# Nanobody mutations against a bacterial thioredoxin family protein

The target is a thioredoxin family protein from bacteria.

Target sequence: MKEVKLFMFDGCPHCRRAQELIDAILAEHPEYARVPLTVIDERLHPEVADQHDYYYVPTLFVGGEKLMEGAPSREAIEKVFARAVEA

Starting nanobody, the first reference: QVQLQESGGGLVQPGGSLRLSCAASGDVSKIRWIGWYRQSPGKQRELVATIDSDGNTYHVYSVKGRFTISRENAKNAWYLQMNSLKPEDTGVYYCHAKLRGGRGSWGQGTQVTVSS

Folding the sequences together gives this model.
């Protein structure tokens, strides 16, 4: 089981939608709630953001692998958590 | 890659003003946004303000109304105008550039001291 990292910044509309989708998915899938989730504001923590290769927010990583970048979708986020549980 | 150099720090009395500059060289077209950060004695480095490539700005609560981040495109330079300075604004100020493709770049810092 691998950690999921969400890169975002406060006030980003796509980032807010991604967090809303994550909340909904975790409520519907108790098996995903055990996945460690770290939410990182890239402007508050540039040192962490600088260690990851992405251009747009929101971006989701599973371990070191980027699985979603940009405008979020429910399907994309469900695949992120499925990958994290399988690892 | 982008190189950043800060300037404009110094000693100033409370209520005074300073203007910090951040000059960028190298592949400046890759800059997504520039931020100013500061590190006060005994504290962790903290965000002060950001400006993105569209000119949208954000200032943290403690400096809102006193500090203004800005950009001069012709010079590849960014500025932090600091007015109504207080002793708690004392620290080393850094500019940071977030680049496309994840890598960031930091300047070396400039000291700001607000003291009587």
């Amino acid at each position: 089981m691998k950690e999921v990292k969400l890169f975002m910044f406060d006030g980003c509309p796509h980032c807010r939608r991604a967090q809303e989708l994550i909340d909904a998915i975790l409520a519907e899938h108790p098996e995903y709630a055990r996945v460690p989730l770290t939410v990182i504001d890239e402007r508050l923590h540039p040192e962490v953001a600088d260690q990851h290769d992405y251009y747009y927010v929101p971006t989701l990583f599973v371990g070191g692998e980027k699985l979603m970048e940009g405008a979020p979708s429910r399907e994309a986020i469900e695949k992120v958590f499925a990958r994290a549980v399988e690892a | 890659q982008v190189q950043l150099q800060e300037s404009g720090g110094g000693l100033v009395q409370p209520g005074g003003s300073l203007r910090l500059s951040c000059a960028a060289s190298g592949d400046v077209s890759k800059i997504r946004w520039i931020g100013w950060y500061r590190q006060s004695p005994g504290k962790q480095r903290e965000l002060v303000a950001t400006i993105d490539s569209d000119g949208n700005t954000y200032h943290v609560y403690s400096v809102k109304g006193r500090f203004t981040i800005s950009r001069e495109n012709a010079k590849n330079a960014w500025y932090l105008q600091m007015n109504s300075l207080k002793p708690e604004d004392t620290g080393v100020y850094y500019c940071h550039a977030k680049l496309r493709g994840g890598r960031g770049s930091w300047g070396q810092g400039t000291q700001v001291t607000v003291s009587s």

Every structure, contact and binding effect below is a computed estimate, not a measurement, and would need experimental confirmation.

## R32I and W33D

Problem: In CDR1 of the binder, R32 forms a salt bridge with the target's E42, and its side chain hydrogen-bonds to the backbone of Y55 while resting on that residue. Its neighbor W33 lies against E42 and R43. The mutant carries R32I and W33D together. What happens when a charged and an aromatic residue become an aliphatic and an acidic one?

Solution: Predicted affinity falls, and the starting nanobody remains the reference. The model does not place either new side chain reliably, so there are no new contacts to read. A likely reason is charge: the pair loses a positive partner for E42 and puts a negative residue nearby.

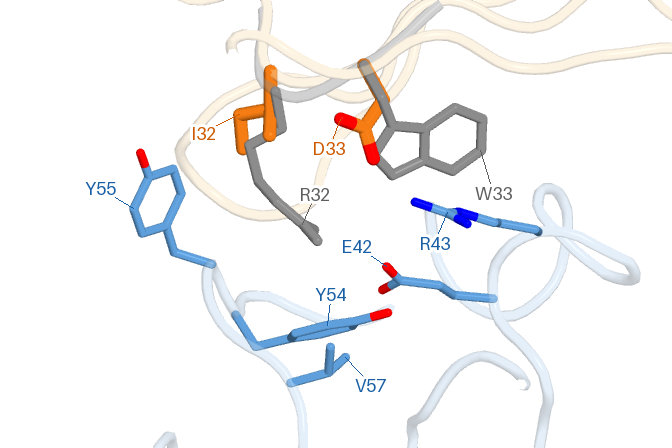
Close-up of R32I and W33D with target residues E42, R43, Y54, Y55 and V57; the old side chains are gray, the new ones orange and the target blue. In every panel, a dashed line is a polar contact in that particular model; the description keeps to bonds found in a majority of the models.

## R32Y and W33F

Problem: The same two CDR1 positions change again, starting from R32 with its salt bridge to E42 and its contacts with Y55, and W33 against E42 and R43. This time both replacements are aromatic: R32Y and W33F. Can tyrosine stand in for a salt bridge?

Solution: The double mutant ranks higher and becomes the reference. Y32 now hydrogen-bonds to E42 and lies against it, while F33 keeps its predecessor's contacts with E42 and R43. Elsewhere, K98 gains contact with D50 and a hydrogen bond to the backbone of H52. Perhaps two aromatic residues suit this mixed polar surface, but the pair alone cannot say which mutation matters more.

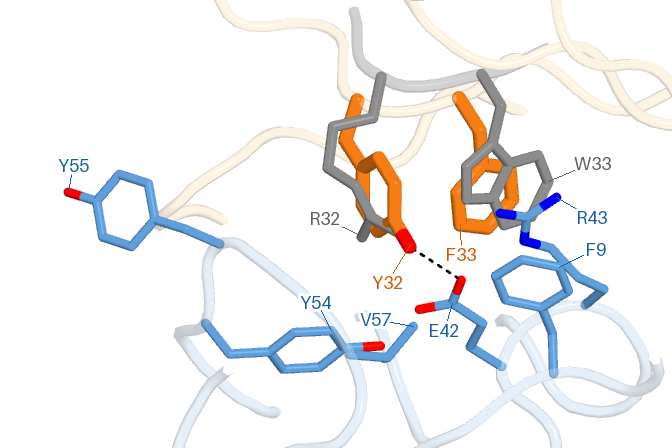
Close-up of R32Y and W33F with target residues F9, E42, R43, Y54, Y55 and V57.

## T50S and D52M

Problem: In CDR2, the T50 side chain hydrogen-bonds to the target's R43 and rests on it; D52 only grazes the same arginine. The mutant combines T50S, a small trim, with D52M, which removes a negative charge. How much does R43 notice?

Solution: The calculation strongly disfavors this mutant, and the reference stands. Neither new residue is positioned with confidence. Losing an acidic residue close to a positively charged arginine may contribute, though the two mutations are not separated.

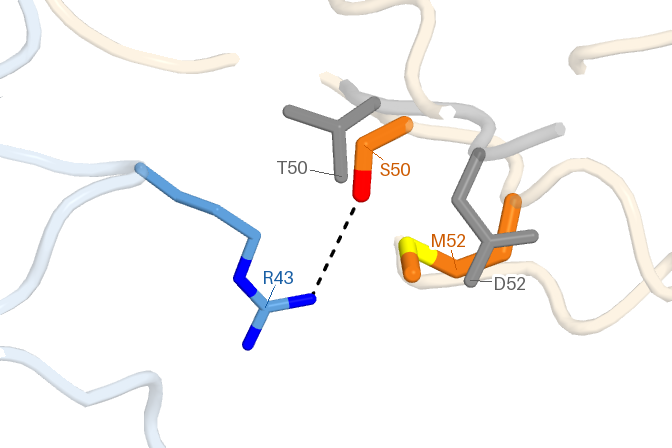
Close-up of T50S and D52M with target residue R43.

## R100E

Problem: R100, in CDR3, lies against the target's Y55. R100E swaps its positive charge for a negative one. Does the sign of the charge matter beside a tyrosine?

Solution: Predicted affinity drops sharply, so R100 stays. The model gives no dependable position for E100. The target's nearby loop carries the acidic D53, so a plausible reason is that a negative side chain is unwelcome in this neighborhood.

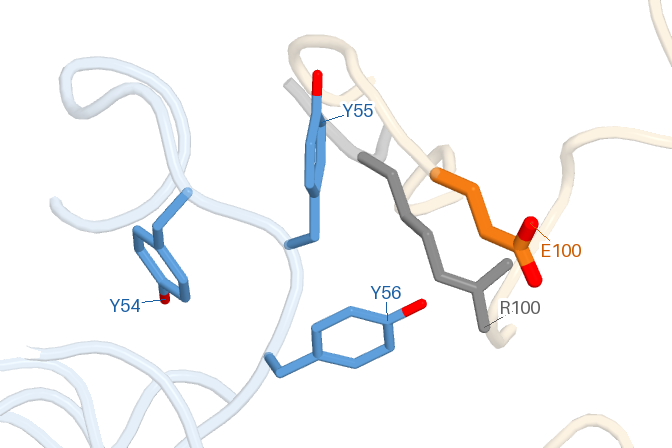
Close-up of R100E with target residues Y54, Y55 and Y56.

## Y32R

Problem: In the reference, Y32 hydrogen-bonds to the target's E42 and lies against it. Y32R brings back the original arginine, now beside F33. Would a full charge pair serve better than tyrosine?

Solution: The mutant ranks lower and is set aside. R32 does form a salt bridge with E42, but the backbone-to-backbone hydrogen bond between G101 and the target's Y54 disappears. The gain in charge pairing apparently does not make up for what tyrosine offers. With F33 in place, this isolates a preference for tyrosine at position 32.

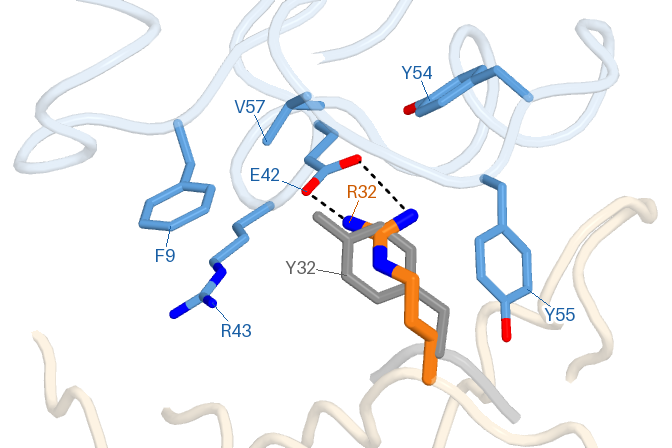
Close-up of Y32R with target residues F9, E42, R43, Y54, Y55 and V57.

## R103G

Problem: R103, in CDR3, comes only marginally close to the target's D50. R103G deletes the whole side chain, including a positive charge near an acidic residue. Is that a loss?

Solution: It is computed to be favorable, and G103 joins the reference. The glycine forms a backbone-to-backbone hydrogen bond with D50. Having no side chain probably lets the loop come closer than arginine allowed.

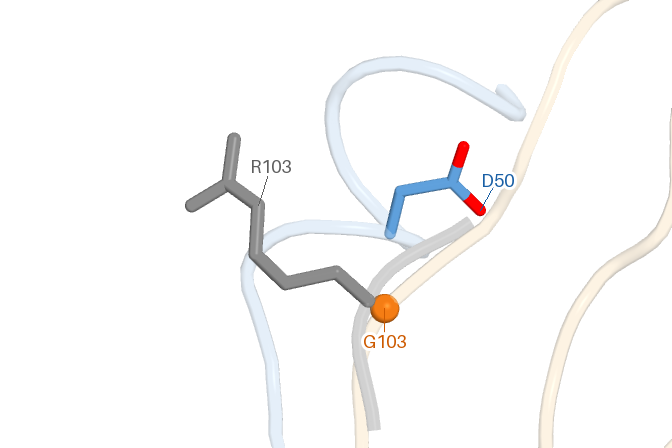
Close-up of R103G with target residue D50.

## R100W

Problem: In the current reference, the R100 side chain hydrogen-bonds to the backbone of the target's Y55 and also rests on that residue. R100W offers a large aromatic surface to a stretch of tyrosines. Is more aromatic contact worth the exchange?

Solution: Predicted affinity falls, and arginine is retained. W100 covers both Y55 and Y56, but the hydrogen bond to the Y55 backbone is gone. The likely lesson is that added aromatic contact does not repay the lost polar one.

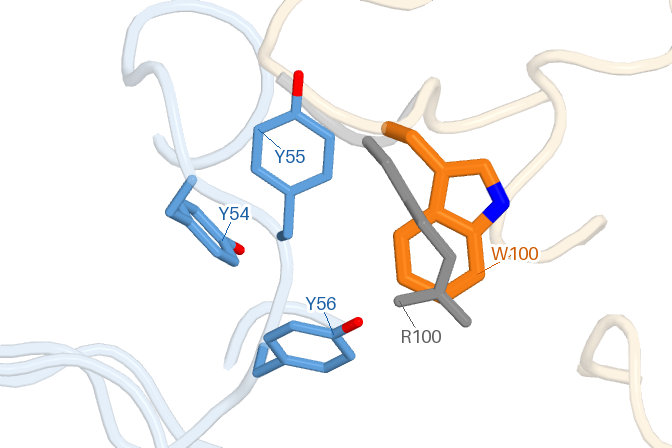
Close-up of R100W with target residues Y54, Y55 and Y56.

## F33K, H96F and R100D

Problem: Three positions change at once. F33 lies against the target's E42 and R43; H96 touches P46 and D50 and hydrogen-bonds to D50; R100 holds Y55 by its backbone and its surface. The mutant has F33K, H96F and R100D. Can the interface absorb all three?

Solution: It ranks far lower, leaving the reference unchanged. None of the three new side chains has a trustworthy position. New charges may be poorly matched, with K33 near R43 and D100 in an acidic neighborhood, but the blame cannot be divided.

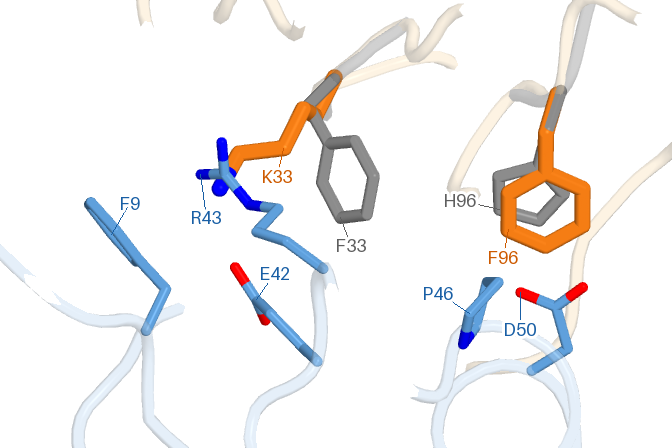
Close-up of H96F and F33K, laid onto the earlier design's pose, with target residues F9, E42, R43, P46 and D50.

## L99P, R100H and S105L

Problem: These CDR3 mutations flank and include a key contact. L99 lightly meets the target's Y54, S105 lightly meets D50, and R100 hydrogen-bonds to the Y55 backbone while resting on Y55. The mutant carries L99P, R100H and S105L. Can histidine do arginine's work?

Solution: The calculation places this mutant far below the reference, which is kept. H100 actually preserves both contacts with Y55, and L105 still grazes D50. P99 loses touch with the target, and K98 no longer rests on D50. Proline's rigidity may disturb the loop, though the contacts do not settle the cause.

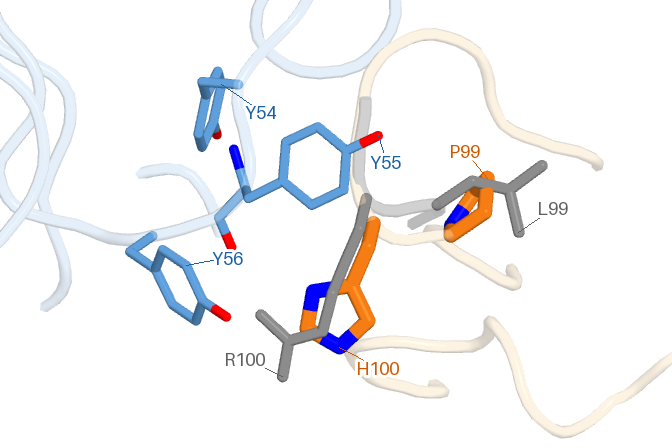
Close-up of R100H and L99P with target residues Y54, Y55 and Y56.

## F33Y and G104N

Problem: F33 sits against the target's E42 and R43, and G104 just reaches D50. F33Y adds a hydroxyl group; G104N adds a polar side chain where there was none. Is extra polarity useful here?

Solution: Predicted affinity falls steeply, and both original residues remain. Neither replacement is placed confidently. Asparagine's added bulk at a tight glycine position is one possible cause, but this pair cannot separate it from F33Y.

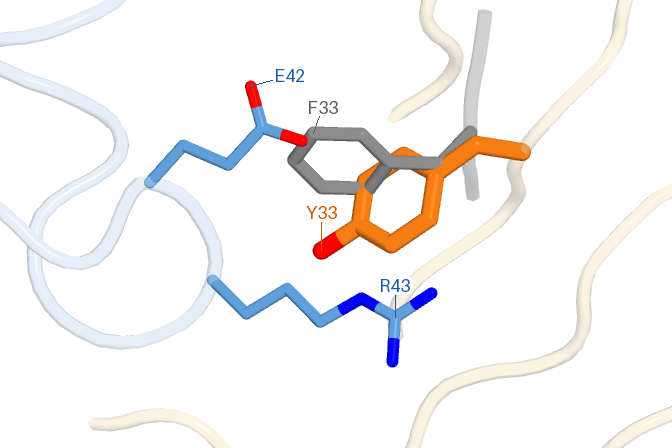
Close-up of F33Y with target residues E42 and R43.

## G101E

Problem: G101, in CDR3, shares a backbone-to-backbone hydrogen bond with the target's Y54. G101E adds a long, negatively charged side chain. Can the loop accommodate it?

Solution: The mutation is computed to be strongly unfavorable, so glycine stays. E101 only grazes D53, and the bond to Y54 is lost, as is R100's hydrogen bond to the Y55 backbone. The backbone of G102 gains a hydrogen bond to D53, which is not enough. Like charges on E101 and D53 probably add to the problem.

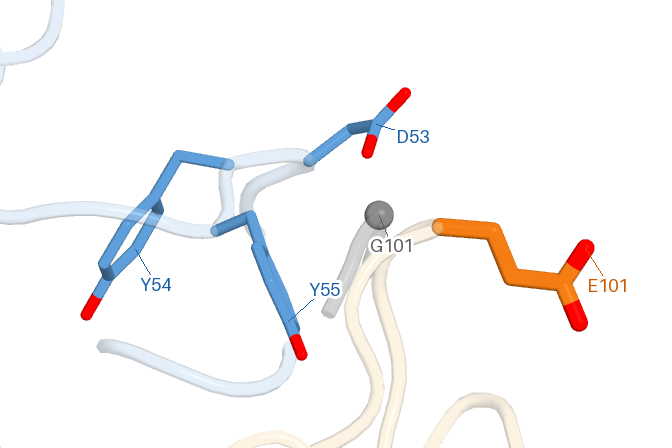
Close-up of G101E with target residues D53, Y54 and Y55.

## K98T and G102S

Problem: K98 stretches across the target's A49, D50 and Y54, while G102 skims D50, H52, D53 and Y54. K98T shortens a side chain and removes its charge; G102S adds a small polar group. What does this do to the loop's hold?

Solution: The double mutant ranks far lower and is not carried forward. Neither new residue has a reliable position. Losing lysine's positive charge near D50 is a reasonable suspect, although G102S remains entangled with it.

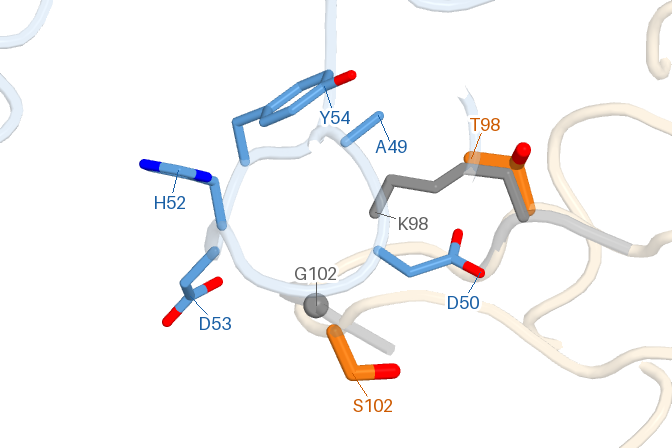
Close-up of K98T and G102S, laid onto the earlier design's pose, with target residues A49, D50, H52, D53 and Y54.

## F33L and K98R

Problem: F33 covers the target's E42 and R43; K98 lies across A49, D50 and Y54. F33L keeps a hydrophobic residue but removes the ring, and K98R keeps the positive charge. Are these conservative swaps tolerated?

Solution: Predicted affinity falls a long way, and the reference holds. R98 gains salt bridges with E42 and D50 and a hydrogen bond to the E42 backbone, and R100 gains one to Y55. Yet L33 touches only R43, Y32 leaves E42 for Y55, and H96 loses its packing against D50. The new charge pairs seem to come at the price of a rearranged interface.

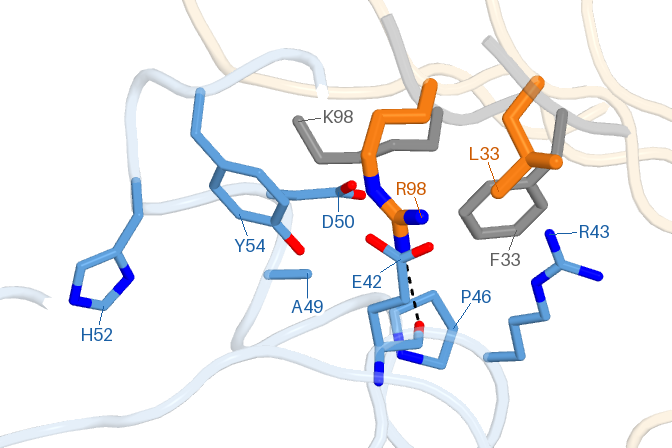
Close-up of K98R and F33L with target residues E42, R43, P46, A49, D50, H52 and Y54.

## G104H

Problem: G104 makes only slight contact with the target's D50. G104H puts a ring beside that acidic residue. Does filling the space help?

Solution: This mutant is heavily disfavored by the calculation, and G104 is kept. H104 does rest on D50, and W106 gains a hydrogen bond to it. In exchange, K98 loses its contact with D50 and G103 its backbone-to-backbone bond there. The histidine is probably too bulky for this spot.

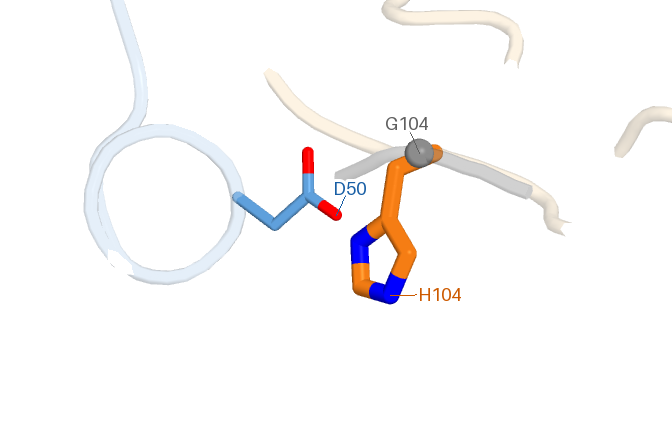
Close-up of G104H with target residue D50.

## F33L and L99D

Problem: F33 rests on the target's E42 and R43, and L99 lightly meets Y54. F33L again removes the ring, now paired with L99D, which turns a hydrophobic residue acidic. Can the interface bear both?

Solution: It ranks far below the reference, which does not change. No dependable position emerges for either residue. A new negative charge near an acidic stretch of the target may be harmful, but the two effects are not separated.

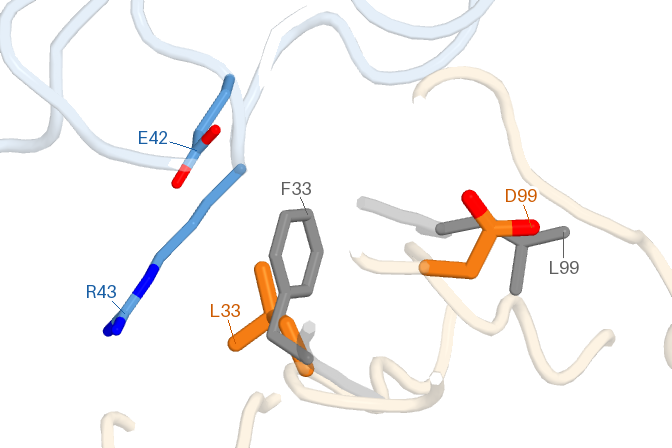
Close-up of F33L and L99D with target residues E42 and R43.

## F33W and R100F

Problem: F33 lies against the target's E42 and R43, while R100 hydrogen-bonds to the Y55 backbone and covers Y55. F33W and R100F enlarge one aromatic residue and introduce another. Does a more aromatic interface do better?

Solution: Predicted affinity falls sharply, and neither mutation is adopted. W33 keeps the old contacts and adds a hydrogen bond to E42; F100 reaches Y55 and Y56. But phenylalanine cannot replace arginine's hydrogen bond, a likely part of the cost, and H96 loses its packing against D50.

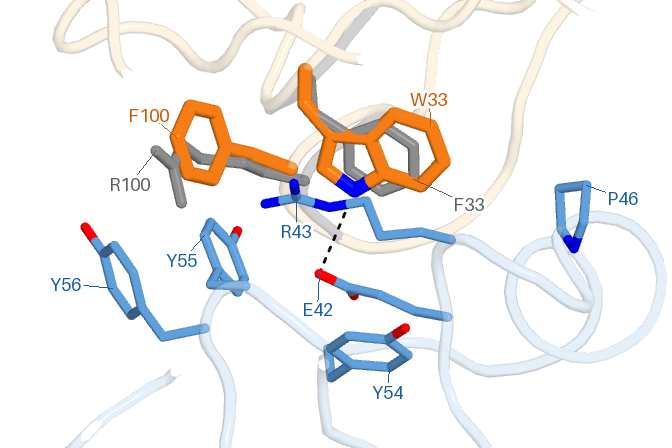
Close-up of F33W and R100F with target residues E42, R43, P46, Y54, Y55 and Y56.

## F33Y

Problem: Here F33Y stands alone. The phenylalanine rests on the target's E42 and R43, and tyrosine differs from it by a single hydroxyl group. Is that group an asset?

Solution: The mutant ranks far lower, so F33 survives. Y33 keeps both contacts, and its side chain gains a hydrogen bond to the E42 backbone, yet R100 loses its own to the Y55 backbone. The added polarity may be unwelcome, but the contacts hardly explain so large a drop.

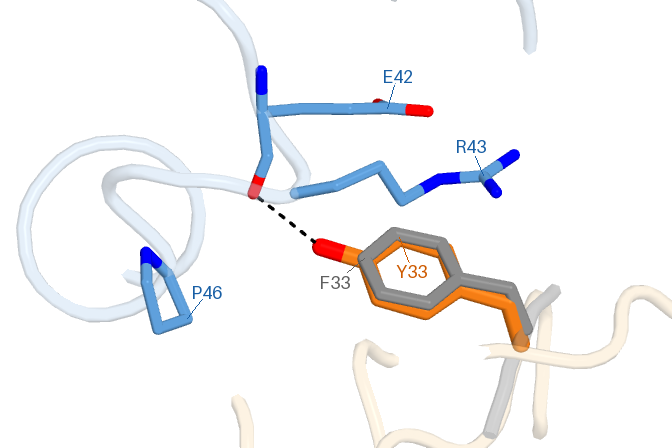
Close-up of F33Y with target residues E42, R43 and P46.

## F33W

Problem: Now F33W is tested by itself, returning the starting residue at this position. F33 touches the target's E42 and R43. Does the larger ring system improve on it?

Solution: The calculation disfavors it, and phenylalanine remains. W33 holds E42 and R43 and adds a hydrogen bond to E42, but R100 again loses its bond to the Y55 backbone. Tryptophan's greater size may disturb its surroundings.

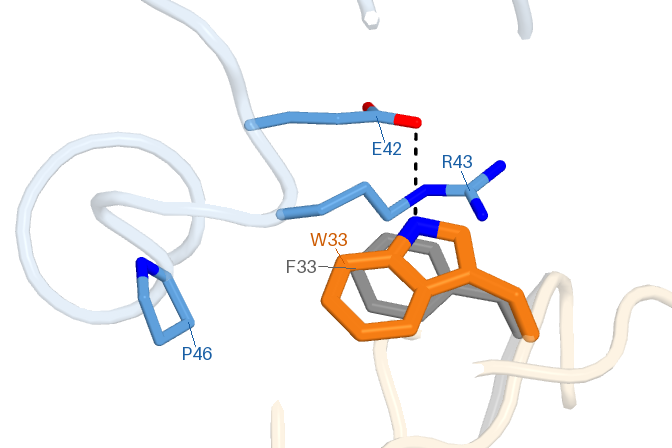
Close-up of F33W with target residues E42, R43 and P46.

## K30R, N56D and G102P

Problem: K30 in CDR1 and N56 in CDR2 make no lasting contact with the target, whereas G102 in CDR3 skims D50, H52, D53 and Y54. The mutant combines K30R, N56D and G102P. Can changes mostly outside the contact area matter?

Solution: The triple mutant ranks higher and becomes the reference. R30 and D56 still do not touch the target, while P102 settles against D53. Proline's rigidity may steady the loop, but the three mutations were not tested apart, so the gain belongs to the set.

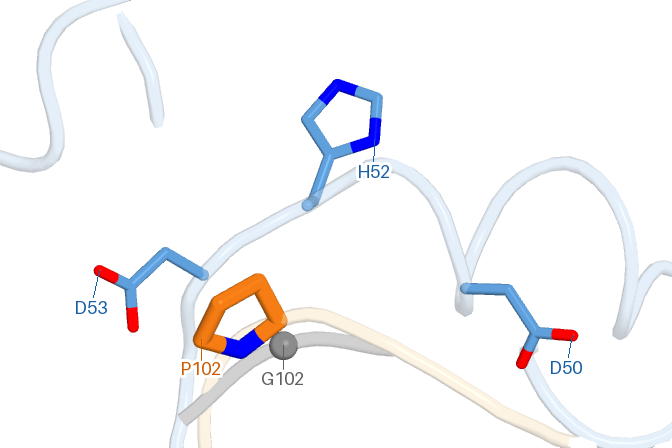
Close-up of G102P with target residues D50, H52 and D53.

## The final design

The last reference is the best design overall, and its predicted affinity is far above that of the starting nanobody. It carries K30R, R32Y, W33F, N56D, G102P and R103G.

Final nanobody sequence: QVQLQESGGGLVQPGGSLRLSCAASGDVSRIYFIGWYRQSPGKQRELVATIDSDGDTYHVYSVKGRFTISRENAKNAWYLQMNSLKPEDTGVYYCHAKLRGPGGSWGQGTQVTVSS

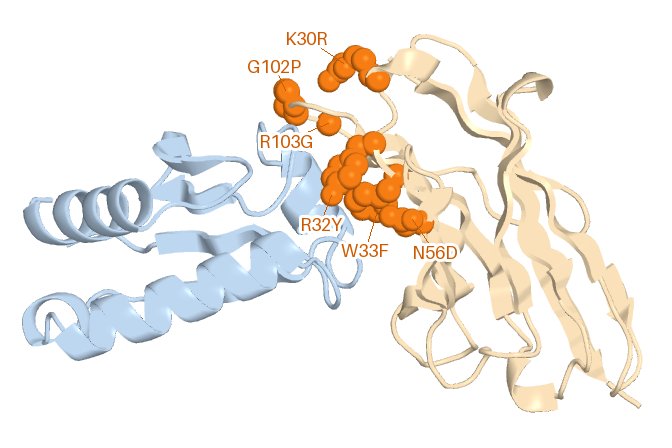
The whole final complex, with the target pale blue, the binder pale orange and the side chains that differ from the start shown as orange spheres.

## What this target wants from a binder

The predictions favor an aromatic pair in CDR1. At position 32, tyrosine beats arginine against the target's E42. At position 33, phenylalanine beats both tryptophan and tyrosine; leucine, lysine and aspartate appear only in losing combinations.

In CDR3, position 100 calls for arginine, which reaches the Y55 backbone; glutamate and tryptophan each do worse alone. K98 suits the area around D50, though its replacements were never tested alone. Glycine is preferred at 101, 103 and 104 over the single alternatives tried, probably because the loop runs close to the target. Proline at 102 is promising but unproven by itself.

T50, beside R43, and H96, beside P46 and D50, look useful, but their mutations came only in combinations. Y37, L47 and W106 also contribute contacts and were never varied.

The predictions advise against acidic side chains facing the target's acidic loop, and against bulk at the close-lying glycines. They also caution against judging a mutation by its new contacts alone: several mutants gain a hydrogen bond or a salt bridge and still rank lower.